# Fitting a minibinder to a Gnk2-homologous domain

The starting design is a 91-residue minibinder that lays a strand and several helices against the Gnk2-homologous domain of cysteine-rich receptor-like protein kinase 10 from Arabidopsis thaliana.

Target sequence: TTGGVILVNTRNVTSNQLDLLSDLVLPTLNQAATVALNSSKKFGTRKNNFTALQSFYGLVQCTPDLTRQDCSRCLQLVINQIPTDRIGARIINPSCTSRYEIYAF

Starting binder: SIDDMNDEELIEEIEKLKKKLKERLKEMGWEDVKDEELYDKEGNPKIKNVPVKEVLKMIRNRINVFTEDMLAGFLVVLILIKKMLKKKLAQ

A model of the two together, with the target as the first chain:
């Protein structure tokens, strides 16, 4: 129920972009989580502005066997554990997943 | 059990699980894995510090409830850990 596999883009962001990116990761994934928790598919996405050339994309999803409460708990874990200092990252746990990238996926 | 497997046995288990993941994905209309799913723009594998045996147990125990994104994600993980194990055995 805890832990998971983390896939990361190993390229760090520049110091200027780091502040902007780290400010976007958790709010975007939490917005996606709200969508997922109000969806029968327990699936949520959110797109936010990042730079003039790139948008920030977040996705979360729970497996269909979870209750809403279990999905909320799982998403909190995978959202709060995701690295925020990369241009993209993904956590896949046996019950839920969170992912962000600076490109559409 | 998975905990008792050596590297060669782990590679065999990885192939079995890869086949199961691919079968589920094909039922959903999924296409094959692209290189950009495996490596970043610098050519580095996207995976970090994977506990191989724990990952295999995660997949074996819950594969029947995985969503398409999770199936595809774990397939990426299995492809990469197989490559790491084969490189280790070739040394």

The binder's strand pairs with the target's backbone at Val8, beside the target's hydrophobic Val5 and Leu7. The binder's third and fourth helices cover a patch that includes target Thr63, Asp65, Ile92 and Pro94. All structures and binding effects here, however believable, are computed rather than measured.

Each step mutates the working design, meaning the best binder so far.

## The helices and the neighboring strand

Step 1 changes valine 65 to glutamine and threonine 67 to tyrosine, and predicted affinity falls behind the starting design. Binder Val65 rests against target Thr63, while binder Thr67, in the loop between the helices, hydrogen bonds to target Gln61. The variant cannot be placed reliably on the target. Larger side chains may fit poorly here, but neither mutation can be blamed alone.

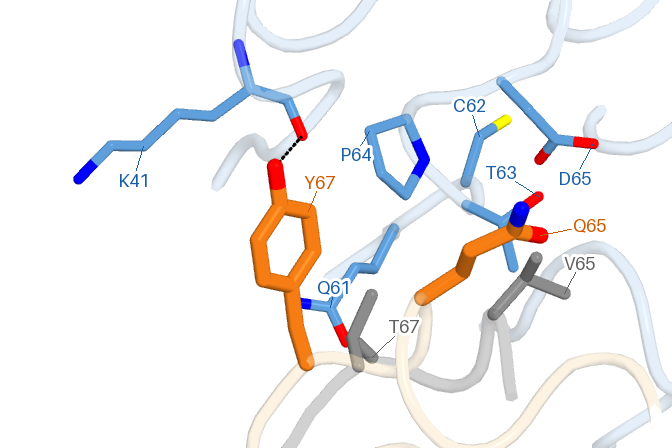
Valine 65 to glutamine and threonine 67 to tyrosine near target Gln61 and Thr63, with old side chains gray, new ones orange and target residues blue. Throughout, dashed lines are the polar contacts of just the one model drawn; the discussion ignores those that don't recur across predictions.

Step 2, asparagine 49 to tyrosine in the binder's strand, gives what is predicted to be a better binder. Neither side chain holds a consistent contact with the target at this stage. Binder Met70 gains a contact with target Cys96, but that hardly explains the improvement. Tyr49 joins the working design.

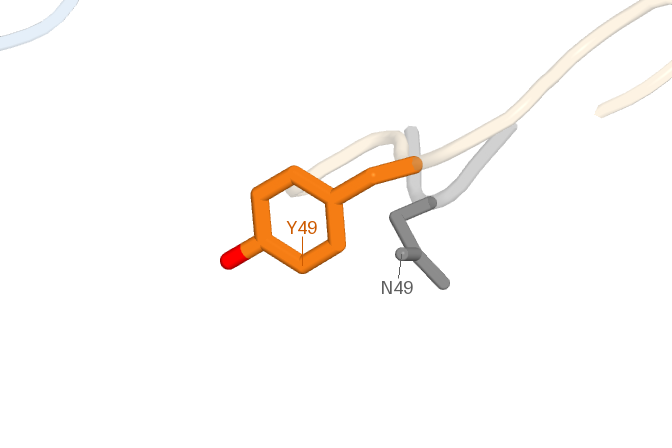
Asparagine 49 to tyrosine, with no target residue near enough to draw.

In step 3, methionine 58 to glutamine weakens predicted binding. Both versions of this third-helix residue touch target Pro94, and glutamine adds a hydrogen bond to the backbone of target Thr1. However, the binder shifts: its Lys46 pairs with target Asn9 instead of Val8, and some packing against target Val5 and Leu7 disappears. Those losses may outweigh the new bonds. Met58 stays.

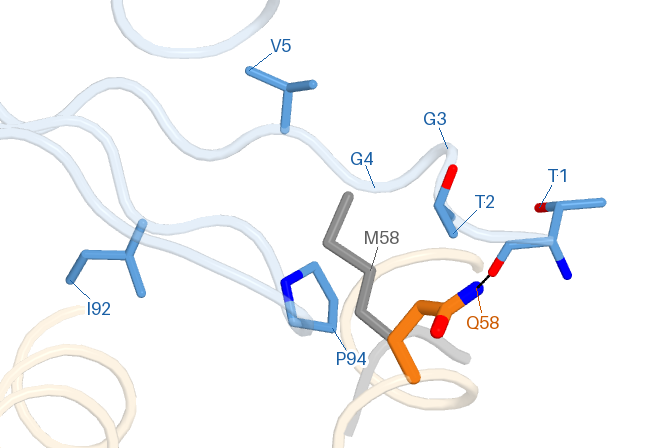
Methionine 58 to glutamine near target Thr1, Val5 and Pro94.

Step 4 combines valine 65 to glutamine with glycine 73 to phenylalanine, and the computed effect is strongly unfavorable. Binder Val65 lies against target Thr63 and Asp65, while Gly73, in the fourth helix, only grazes target Leu7, Arg90 and Ile92. No dependable bound arrangement emerges afterward. The ring may crowd the interface, though Gln65, shared with step 1, is also suspect. Both are dropped.

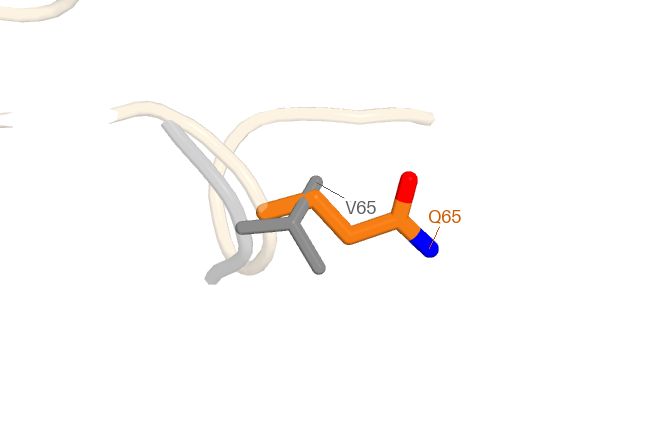
Valine 65 to glutamine, with the old binder overlaid on the new pose and no target residue close enough to show.

Step 5 changes proline 45 to asparagine and arginine 62 to leucine, and modelled affinity comes out far behind the working design. The binder's loop residue Pro45 only brushes target Thr10. Its third-helix Arg62 does much more, forming a salt bridge with target Asp65 and hydrogen bonds to target Thr63 and the Pro94 backbone. The mutated binder sits differently, with neither new residue steadily engaged. Losing arginine's polar network is the likelier cause, although it is not tested alone. Neither mutation is kept.

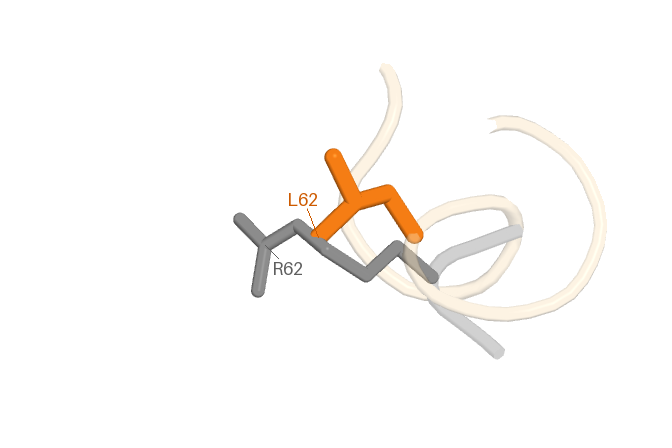
Arginine 62 to leucine, with the old binder overlaid on the new pose and no target residue within drawing range.

## The strand edge and the target's arginines

Step 6, lysine 46 to aspartate with glycine 73 to aspartate, is expected to make a better binder. Binder position 46 keeps its backbone bond to target Val8. Binder Asp73 now forms a salt bridge with target Arg90 and touches target Ile92, while binder Glu42 gains salt bridges to target Arg90 and Arg99. Binder Asp69 and Met70 give up some contacts. Added negative charge plausibly suits this arginine-rich surface, and both mutations carry forward.

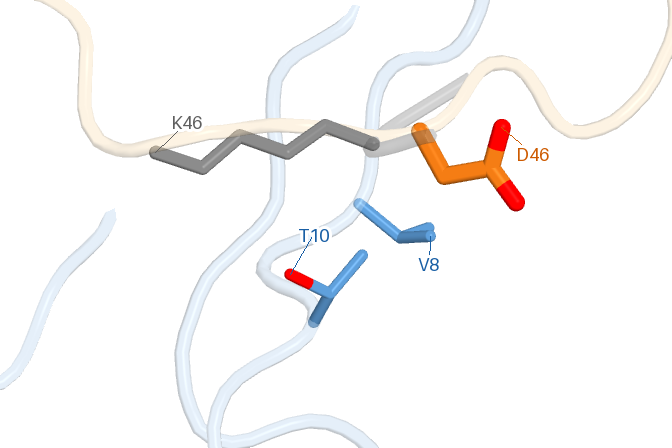
Lysine 46 to aspartate beside target Val8 and Thr10.

In step 7, aspartate 46 to glutamate and isoleucine 47 to leucine slightly strengthen predicted binding. The binder's longer Glu46 keeps the backbone pairing, rests against target Val8 and Thr10, and reaches target Arg86 for a salt bridge. Binder Leu47 retains isoleucine's contact with target Leu7 but not Val5. The acid's extra reach may explain the small gain, and both mutations are kept.

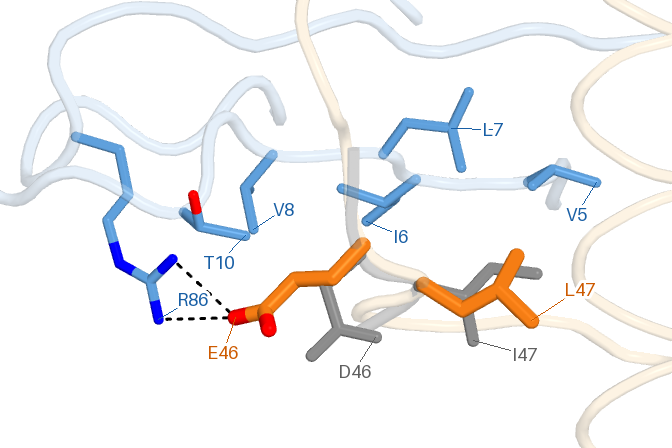
Aspartate 46 to glutamate and isoleucine 47 to leucine near target Leu7, Val8 and Arg86.

## The fourth helix

Step 8 changes methionine 70 to threonine, with a strongly unfavorable effect on modelled binding. Methionine's long, flexible side chain lies against target Thr63 and Thr97, whereas threonine only skims target Gln61 and Thr97. Binder Glu46 also loses its salt bridge to target Arg86. A short, branched residue probably leaves this space underfilled, and Met70 stays.

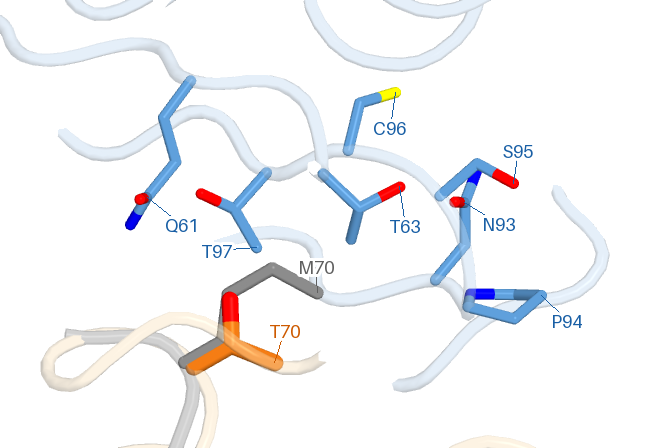
Methionine 70 to threonine among target Gln61, Thr63 and Thr97.

## Along the strand and its flanking helices

Step 9 changes glutamate 46 to aspartate, leucine 47 to isoleucine and lysine 48 to isoleucine, and predicted affinity trails the working design. The backbone pairing survives, as does the contact with target Leu7. But binder Asp46 lacks glutamate's packing and its bridge to target Arg86, and binder Ile48 loses lysine's contact with target Pro83. Shorter reach at either position could be responsible. All three are discarded.

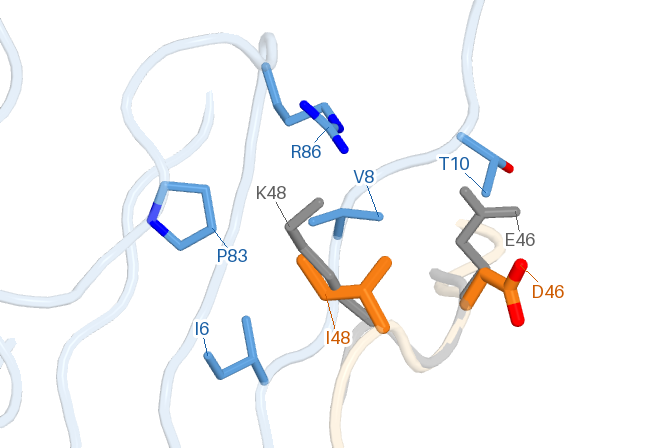
Lysine 48 to isoleucine and glutamate 46 to aspartate near target Ile6, Val8, Pro83 and Arg86.

Step 10 brings glutamate 42 to glutamine, glutamate 46 to aspartate and methionine 58 to glutamine: by prediction, a better binder. In the binder's second helix, Gln42 hydrogen bonds to target Arg90, giving up salt bridges to that residue and target Arg99. Binder Asp46 loses the bridge to target Arg86. Binder Gln58 still touches target Pro94, and binder Met70 regains contact with it.

These contacts do not readily explain the gain, especially since Gln58 alone was unfavorable in step 3. Its effect may depend on the surrounding sequence, or the other mutations may outweigh it. All three enter the working design.

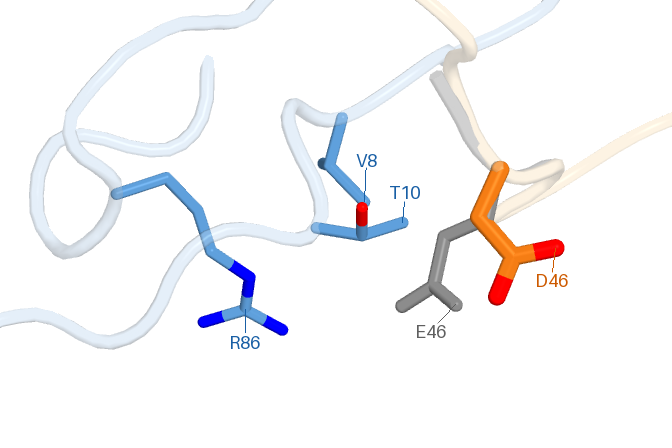
Glutamate 46 to aspartate near target Val8, Thr10 and Arg86.

In step 11, returning tyrosine 49 to asparagine weakens computed binding. By now, binder Tyr49 lies against target Thr2 and Ile6 and pairs with the latter's backbone. Asparagine maintains none of this, which suggests that the ring helps seat this end of the strand. Tyr49 stays.

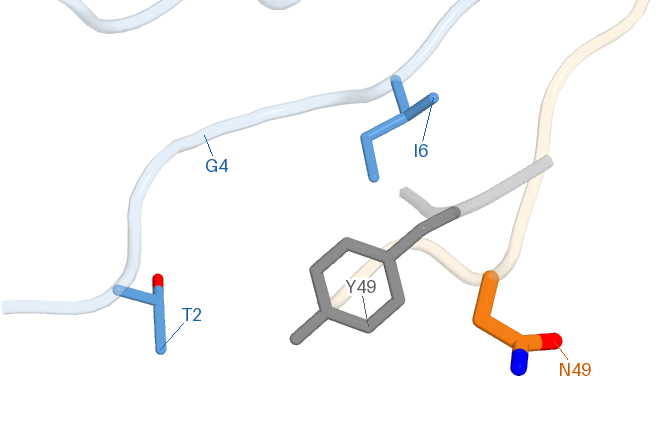
Tyrosine 49 to asparagine beside target Thr2, Gly4 and Ile6.

Step 12 pairs aspartate 46 to glutamate with tyrosine 49 to asparagine, and the predicted effect is about neutral. The tyrosine's contacts vanish again, but binder Glu46 gains packing against target Val8 and a salt bridge to target Arg86. Comparison with step 11 suggests that glutamate offsets the lost ring. The working design is unchanged.

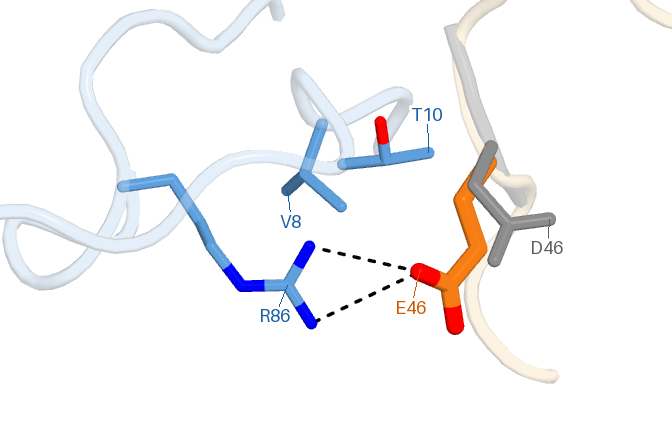
Aspartate 46 to glutamate near target Val8, Thr10 and Arg86.

Step 13 changes glutamine 42 to tyrosine and tyrosine 49 to asparagine, and expected affinity lands far behind the working design. Binder Tyr42 leans against target Arg90 instead of hydrogen bonding to it, and bonds to target Arg99 and Tyr103. Binder Asn49 is again disengaged. Target Val8 now pairs with binder Gly43 instead of Asp46, and target Leu7 loses packing. The drop exceeds that of step 11, so the bulky Tyr42 may be pushing the strand out of register. Neither mutation is kept.

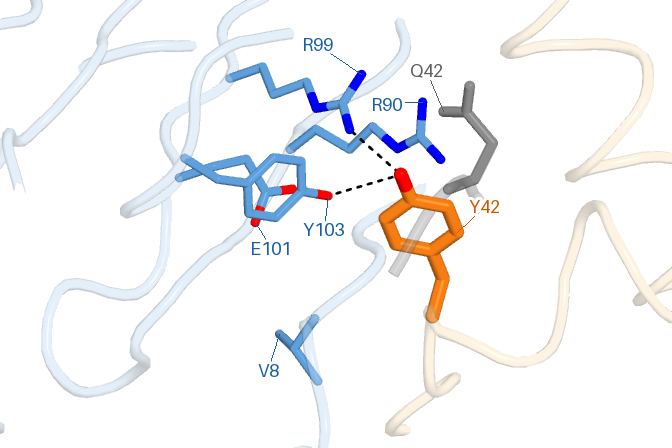
Glutamine 42 to tyrosine near target Arg90, Arg99 and Tyr103, with the old binder overlaid on the new pose.

Step 14 brings aspartate 46 to phenylalanine, leucine 47 to phenylalanine and tyrosine 49 to glutamine: a much poorer binder in the prediction. Binder Phe46 keeps aspartate's contacts but lacks its charge, and binder Phe47 touches target Val5 as well as Leu7. Binder Gln49 loses tyrosine's hold and merely grazes target Val5. Binder Pro45 and Lys48 also lose packing against the target's strand. Added bulk, lost charge and the missing tyrosine could all contribute, and the variant is dropped.

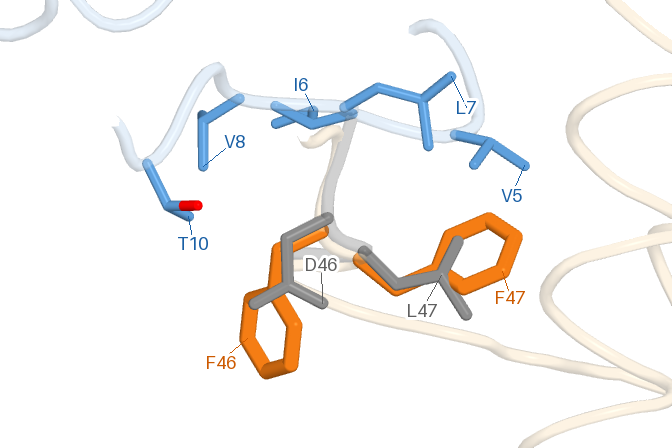
Aspartate 46 and leucine 47, each changed to phenylalanine, beside target Val5, Leu7, Val8 and Thr10.

## The whole interface

The best design is the one from step 10, predicted to bind far better than the start and modelled with a confident interface. It differs from the start by Gln42, Asp46, Leu47, Tyr49, Gln58 and Asp73.

Final binder: SIDDMNDEELIEEIEKLKKKLKERLKEMGWEDVKDEELYDKQGNPDLKYVPVKEVLKQIRNRINVFTEDMLADFLVVLILIKKMLKKKLAQ

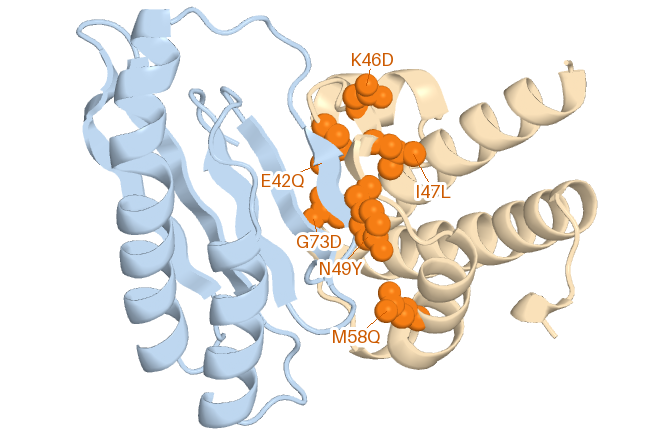
The final complex, with the target pale blue, the binder pale orange and side chains that differ from the start as orange spheres.

The predictions favor a binder strand paired in register with target Ile6 and Val8. Along that strand, they favor an acid at 46 (glutamate can reach target Arg86), an aliphatic residue at 47 against target Leu7, and tyrosine at 49, with the long Lys48 retained.

On the binder's helices, they favor methionine over threonine at 70. Evidence from combined mutations also supports arginine at 62 facing target Asp65, aspartate at 73 and glutamine at 42 facing target Arg90, and compact residues at 65 and in the adjoining loop at 67.

The changes to avoid are those that accompany predicted losses: shortening Met70, removing Arg62's charge, giving up Tyr49, placing glutamine at 65, or adding aromatic rings at 42, 46, 47, 67 or 73, though those rings were only tried alongside other mutations. In these models, a new hydrogen bond does not appear to make up for a slipped strand.